A binder for this site on the carrier domain-containing protein from Actinosynnema faces a mixed chemical problem: it must cover exposed leucines and valines while accommodating a serine, an asparagine and several acidic side chains nearby. All structures and binding outcomes here are computational predictions, not measurements.

Target sequence: MTIQKITEDAAAERVALVWERALKVSPVAHDADFLSLGGNSLLLLSIITEVEDVFDVELDVDEVVEDLTVAGMARVVARTAG

Starting minibinder, 83 residues, and the first lead: MEEEEEEYEAEFLLALIEELEVYNQYIDTIFKAMLASIEEKAEEGDEEGKELYSILMQIWRRYFIVFIRIMRILRRKIKRLKQ

Here is the predicted structure of the unmutated complex.
Amino acid sequence: MTIQKITEDAAAERVALVWERALKVSPVAHDADFLSLGGNSLLLLSIITEVEDVFDVELDVDEVVEDLTVAGMARVVARTAG
Amino acid sequence: MEEEEEEYEAEFLLALIEELEVYNQYIDTIFKAMLASIEEKAEEGDEEGKELYSILMQIWRRYFIVFIRIMRILRRKIKRLKQ
């Protein structure tokens, strides 16, 4: 329960590091649009796979694509982990 | 015997993944080029350009879902064959 409560904010920090590594930019603002940062479908697949590994979850891709930001992905992580 | 068929199927699926990754790169490149051209005109006050940009973004995001779902299915099938 405690881990799930802090996962959205703490998840966002961890997700941002994954994005930074994959996109080769730093820092990544939590509200920055994935495509504006130079993202593409292969990079998104790579990011989702690594985030799923880090948090031991399986993300709903439809939900992830609804808000392609670090904050958006972290919200999906927190919802899925709960 | 089934080992030989599974090895053949796995090689086919790996080749299919390679083909999809190649087509995917072309699709992403085309969308990026179209969006970049339209974005420049949309910032200059072209309202039709803004609408086109939004529609193309929606289509491209939908393509992400399709591509990722296909890749997940193919990667899972390969993993099962290699067990």
């Amino acid at each position: 329960m405690t881990i799930q409560k802090i996962t959205e904010d703490a998840a966002a920090e961890r997700v941002a590091l994954v994005w930074e590594r994959a996109l080769k930019v730093s820092p990544v603002a939590h509200d920055a649009d994935f495509l504006s940062l130079g993202g593409n479908s292969l990079l998104l697949l790579s990011i989702i796979t690594e985030v799923e590994d880090v948090f031991d979850v399986e993300l709903d891709v439809d939900e992830v694509v609804e808000d392609l930001t670090v904050a958006g992905m972290a919200r999906v992580v927190a919802r899925t982990a709960g | 015997m089934e080992e030989e068929e599974e090895e053949y199927e796995a090689e086919f699926l790996l080749a299919l993944i390679e083909e999809l990754e190649v087509y995917n790169q072309y699709i992403d490149t085309i969308f990026k080029a179209m969006l970049a051209s339209i974005e420049e005109k949309a910032e200059e006050g072209d309202e039709e350009g803004k609408e086109l940009y939004s529609i193309l973004m929606q289509i491209w995001r939908r393509y992400f879902i399709v591509f990722i779902r296909i890749m997940r299915i193919l990667r899972r099938k390969i993993k099962r064959l290699k067990q």

## Positions 64, 69 and 72

Problem: What does F64W/R69K/R72A do in the binder's second helix?

Solution: It ranks worse. Trp64 covers the same target residues as phenylalanine, and Lys69 keeps the salt bridge to target Asp62. Ala72, however, gives up arginine's salt bridge to target Glu52 and hydrogen bond to the Leu59 backbone, making it the likeliest cause.

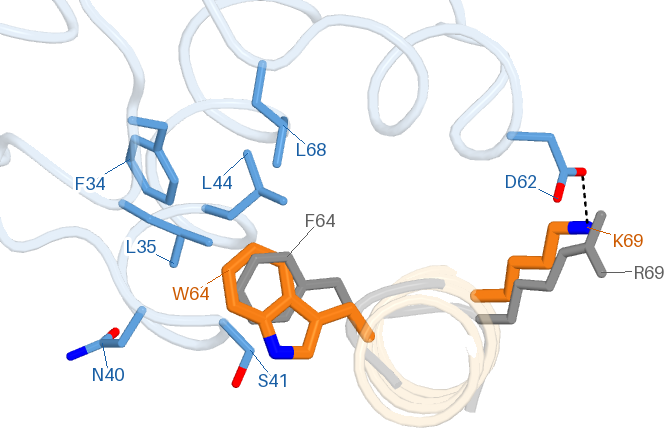
F64W and R69K near target Leu35, Leu44 and Asp62, with old side chains gray, new ones orange and target residues blue. These views use one predicted model apiece and draw its polar contacts as dashes; the text follows the consensus of the predictions, so the two can differ.

## Position 61

Problem: How does R61Y, in helix 2, fare?

Solution: Predicted binding is essentially unchanged. Tyrosine retains arginine's packing against target Val65 and Leu68 and adds Leu35, so the positive charge appears dispensable here.

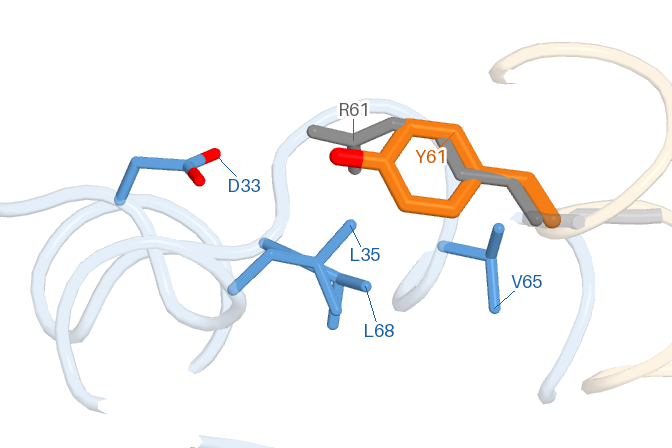
R61Y beside target Leu35, Val65 and Leu68.

## Positions 72 and 79

Problem: What follows from R72L/K79R, late in helix 2?

Solution: The pair is expected to reduce affinity. Leu72 trades arginine's polar bonds for packing against target Leu45, Ile48 and Val61. New salt bridges, from binder Arg79 to target Asp53 and binder Arg76 to target Glu52, apparently fail to compensate.

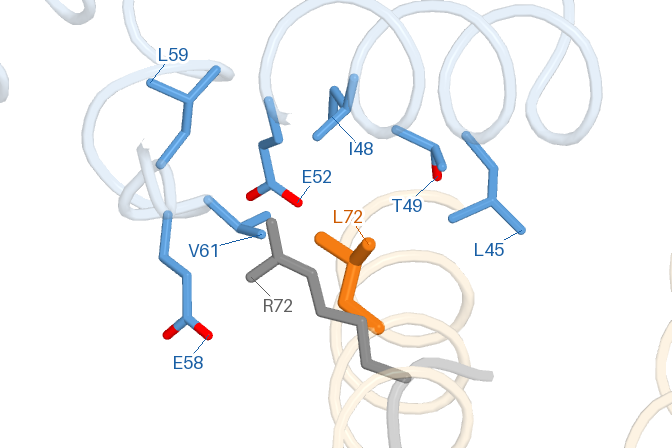
R72L among target Leu45, Ile48, Glu52 and Val61.

## Positions 25, 61 and 71

Problem: How does Q25L/R61Q/M71L, spanning both helices, compare?

Solution: It ranks far worse. Leu25 gains packing on target Leu42, Gln61 exchanges target Val65 for Leu35, and Leu71 stays on target Leu45. Binder Phe67 and Arg75 lose contacts too, but nothing clearly explains so large a drop.

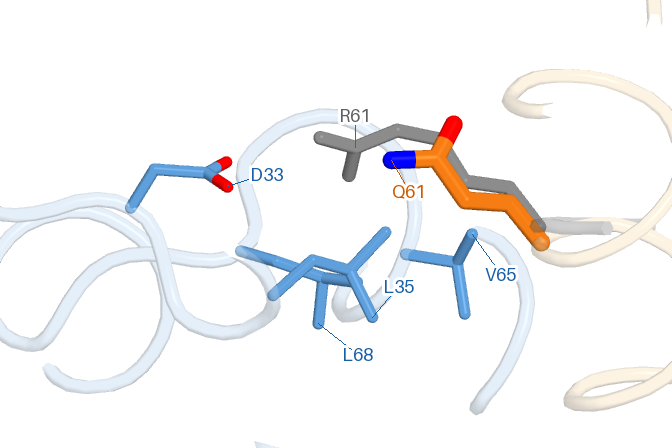
R61Q near target Leu35, Val65 and Leu68.

## Position 79

Problem: What does K79R do alone?

Solution: It is computed to be neutral. Neither side chain holds a steady target contact, although binder Arg76 loses its bridge to target Glu58. This points to R72L as the cost in the earlier pair.

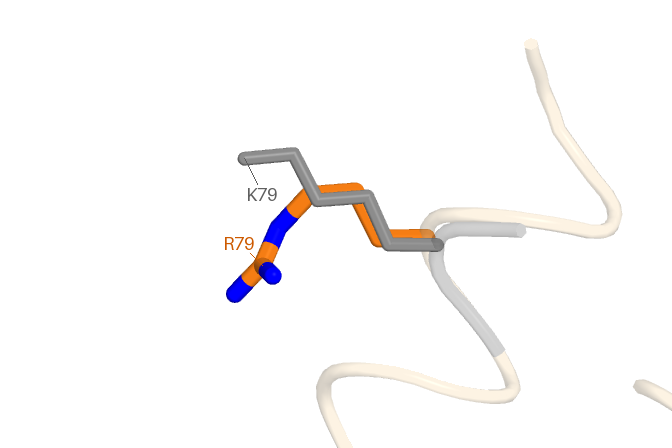
K79R, with no target residue close enough to draw.

## Position 3

Problem: Does E3S, at the start of helix 1, matter?

Solution: The variant ranks level with the current lead. Neither glutamate nor serine engages the target, so no interface contact changes.

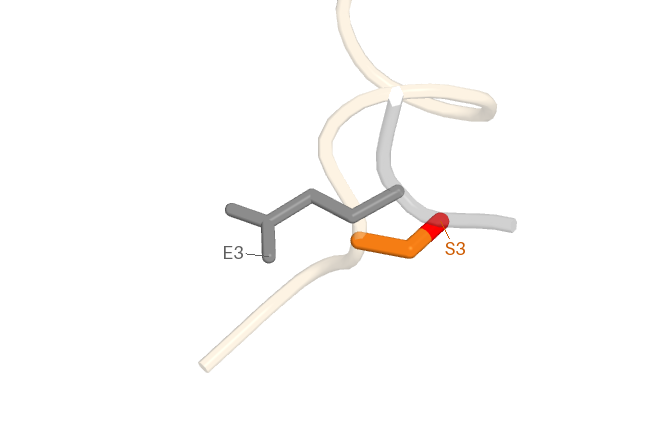
E3S, with no target residue nearby.

## Positions 60 and 64

Problem: What happens when W60Y/F64L shrinks two side chains in helix 2?

Solution: Predicted binding is stronger, and this becomes the current lead. Tyr60 still rests on target Leu35. Leu64 keeps target Ser41 and Leu44 but releases Phe34, Leu35, Asn40 and Leu68, while binder Lys32 gains target Asn40. The smaller pair may let the helices settle more closely, though neither substitution can be credited alone.

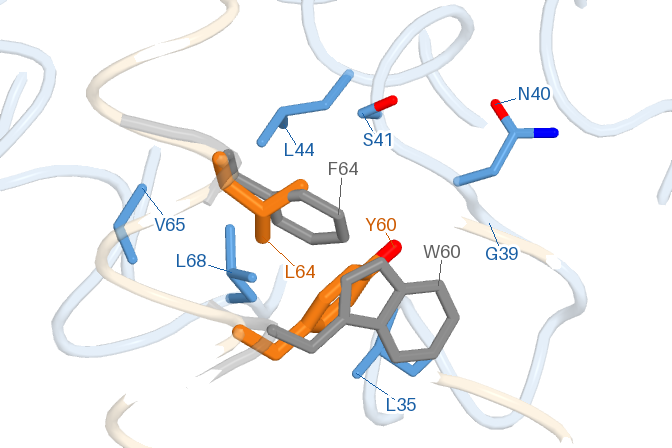
W60Y and F64L facing target Leu35, Ser41 and Leu44.

## Position 63

Problem: What comes of removing a hydroxyl from helix 2 with Y63F?

Solution: The substitution is computed to be favorable and joins the current lead. Tyrosine only grazes target Ser41, whereas phenylalanine packs against it, and binder Gln25 gains target Leu42. Without a hydroxyl to accommodate, the ring plausibly sits closer.

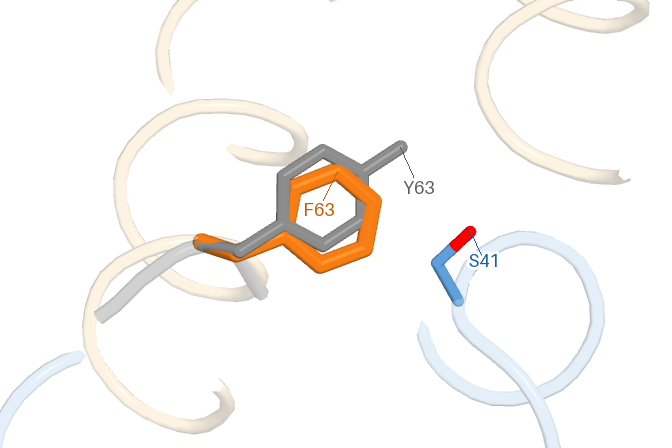
Y63F next to target Ser41.

## Positions 32 and 75

Problem: How does K32L/R75P, one substitution per helix, perform?

Solution: Predicted binding is weaker. Leu32 packs on target Leu35 and Asn40 but cannot make lysine's hydrogen bond to the Gly39 backbone. Pro75 abandons arginine's contact with target Leu45 and may also distort the helix.

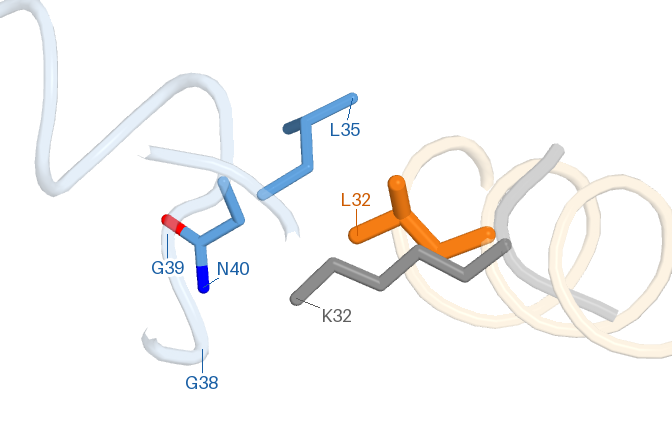
K32L by target Leu35, Gly39 and Asn40.

## Positions 69, 72 and 80

Problem: What does replacing three helix 2 arginines, R69K/R72L/R80M, achieve?

Solution: The variant ranks worse. Lys69 preserves the bridge to target Asp62, and position 80 remains out of contact. Leu72 merely touches target Leu45, forfeiting bonds to Glu52, Glu58 and the Leu59 backbone. Again, losing Arg72 is the probable cost.

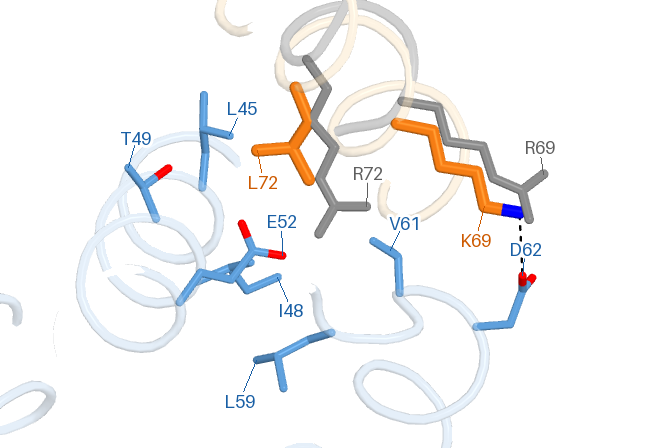
R69K and R72L near target Leu45, Glu52 and Asp62.

## Positions 60, 64 and 67

Problem: Where does Y60W/L64A/F67N leave the middle of helix 2?

Solution: It is expected to reduce affinity sharply. Trp60 spreads over more of the target, but Ala64 hardly reaches target Ser41 and Leu44, and Asn67 loses phenylalanine's hold on target Ser41, Leu42 and Leu45. Stripping nonpolar bulk from the center likely outweighs the larger ring.

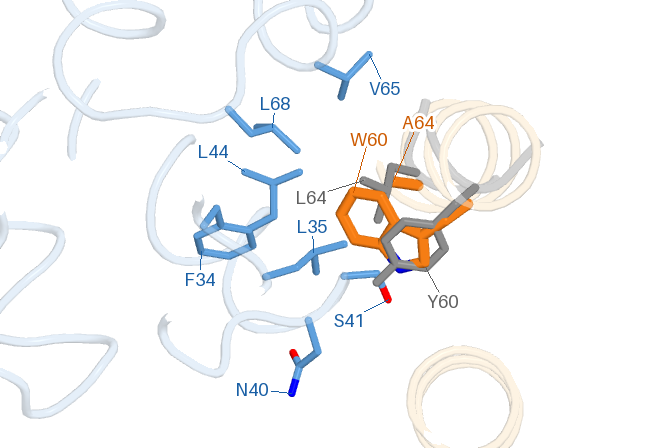
Y60W and L64A around target Leu35, Ser41 and Leu44.

## Positions 35, 65 and 67

Problem: What is the effect of L35Y/I65P/F67Y, across both helices?

Solution: Predicted binding is much weaker. Binder Tyr35 gains packing on the target's own Leu35, but Pro65 loses isoleucine's contacts with target Val61 and Asp62, and Tyr67 loses target Leu42. Proline lacks the backbone NH that a helix uses, making it a likely contributor.

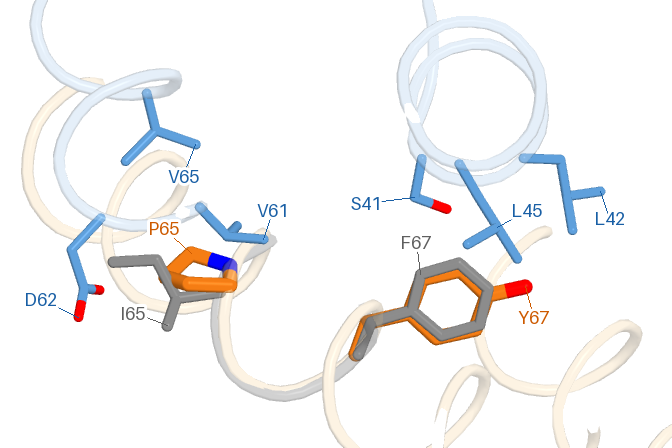
I65P and F67Y opposite target Leu42, Leu45, Val61 and Val65.

## Positions 21, 24 and 57

Problem: How does E21Y/N24D/M57E, which moves charges around both helices, turn out?

Solution: It is computed to be unfavorable. Tyr21 keeps the contact with target Leu42, and Asp24 the hydrogen bond to target Ser41. Glu57 replaces methionine's packing on target Leu35 with a negative charge near Asp33, so repulsion is a reasonable explanation.

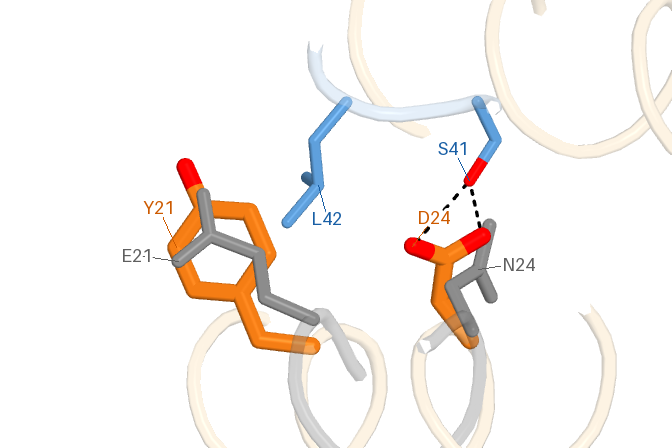
E21Y and N24D beside target Ser41 and Leu42.

## Positions 24, 25 and 61

Problem: What results from N24A/Q25R in helix 1 together with R61K in helix 2?

Solution: The variant is expected to enhance affinity and becomes the current lead. Ala24 drops the hydrogen bond to target Ser41, and Arg25 packs on target Leu42 as glutamine did. Lys61 stays against target Val65 but loses a hydrogen bond to its backbone. These contacts do not account for the gain.

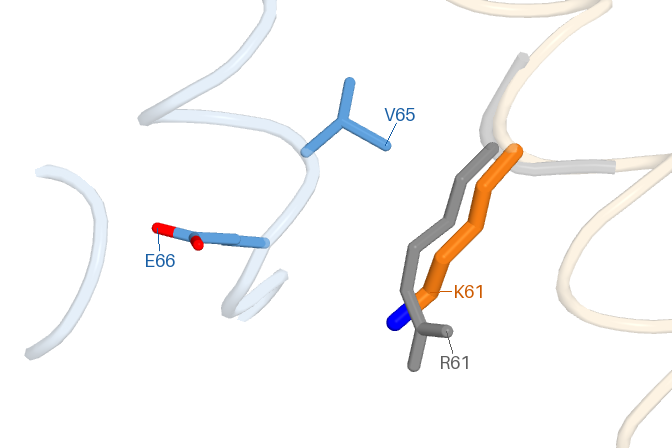
R61K near target Val65 and Glu66.

## Positions 63, 64 and 68

Problem: How does F63Y/L64F/I68L, in helix 2, compare with the current lead?

Solution: It ranks about the same and is not kept. Tyr63 adds a hydrogen bond to target Ser41, Phe64 regains target Leu35, Asn40 and Leu68, and binder Leu68 adds target Ile48. Extra contacts bring no net benefit, and the preferences at 63 and 64 may depend on their neighbors.

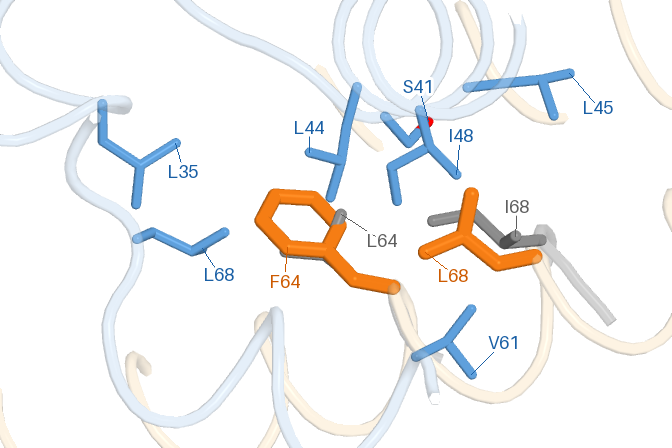
L64F and I68L against target Leu35, Leu44, Leu45 and Ile48.

## Positions 21, 68 and 75

Problem: What does E21D/I68E/R75Q do across the two helices?

Solution: It is computed to be strongly unfavorable. Asp21 still touches target Leu42, while Gln75 nearly loses target Leu45. Glu68 puts a charge where isoleucine sat among target Leu44, Leu45 and Val61. Burying it probably costs more than its new hydrogen bond to the Leu45 backbone repays.

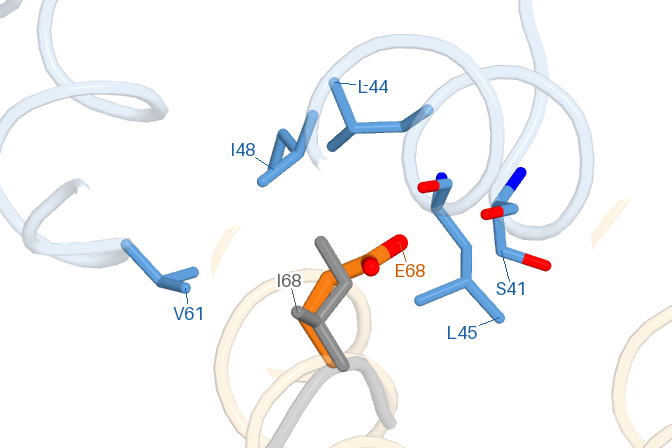
I68E amid target Leu44, Leu45 and Val61.

## Position 68

Problem: What happens when I68G removes this helix 2 side chain?

Solution: Predicted binding is weaker. Packing against target Leu44, Leu45 and Val61 disappears, and binder Ile65 and Phe67 also lose contacts. This suggests that isoleucine anchors the surrounding patch, though glycine may also loosen the helix.

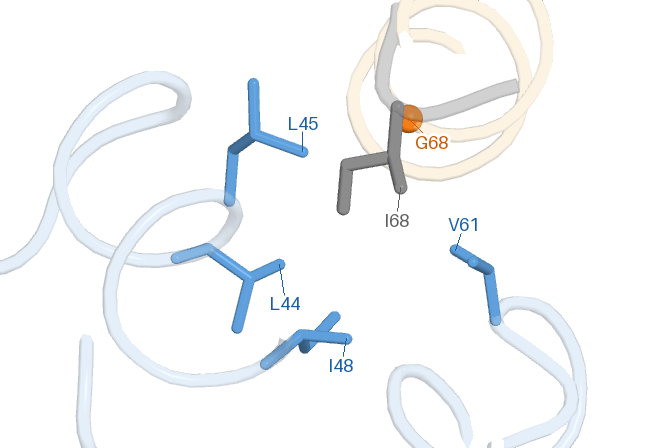
I68G facing target Leu44, Leu45, Ile48 and Val61.

## Positions 28, 61 and 76

Problem: How does D28Q/K61V/R76Q, involving both helices, fare?

Solution: It ranks far worse. Gln28 keeps aspartate's hydrogen bonds to target Ser41 but packs less, and binder Val61 stays on target Val65. Gln76 loses the bridge to target Glu58, while binder Lys32 and Phe67 also shed contacts. That bridge was lost harmlessly with K79R, so the damage may be cumulative.

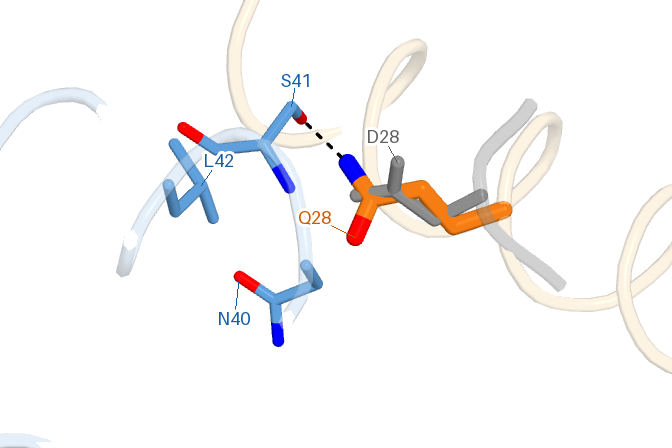
D28Q by target Asn40, Ser41 and Leu42.

## What the target wants

The best design carries N24A/Q25R/W60Y/R61K/Y63F/F64L. It ranks far better than the start, and its modelled interface is confident.

Final sequence: MEEEEEEYEAEFLLALIEELEVYARYIDTIFKAMLASIEEKAEEGDEEGKELYSILMQIYKRFLIVFIRIMRILRRKIKRLKQ

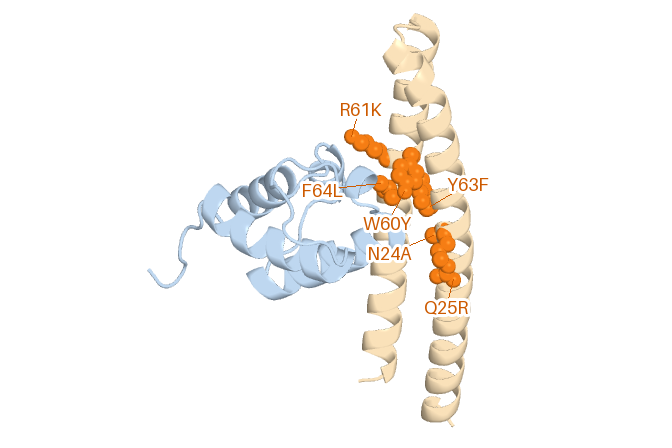
The final complex, with the target pale blue, the binder pale orange and side chains that differ from the start as orange spheres.

The predictions favor a nonpolar center on binder helix 2, with Leu64, Ile65, Phe67, Ile68 and Met71 covering target Leu42, Leu44, Leu45, Val61 and Val65. Binder Tyr60 and Phe63 flank it, against target Leu35 and Ser41. Around the edge, they favor binder Arg72 for target Glu52 and the Leu59 backbone, and retain positive charges at 69 and 76 for target Asp62 and Glu58. On helix 1, Asp28 and Lys32 supply hydrogen bonds to target Ser41 and Gly39.

The computed results argue against glycine or a charge at binder position 68 and against replacing Arg72 with a nonpolar residue. With less certainty, because those substitutions came in groups, they also discourage alanine at 64, asparagine at 67, an acid at 57 and proline within helix 2.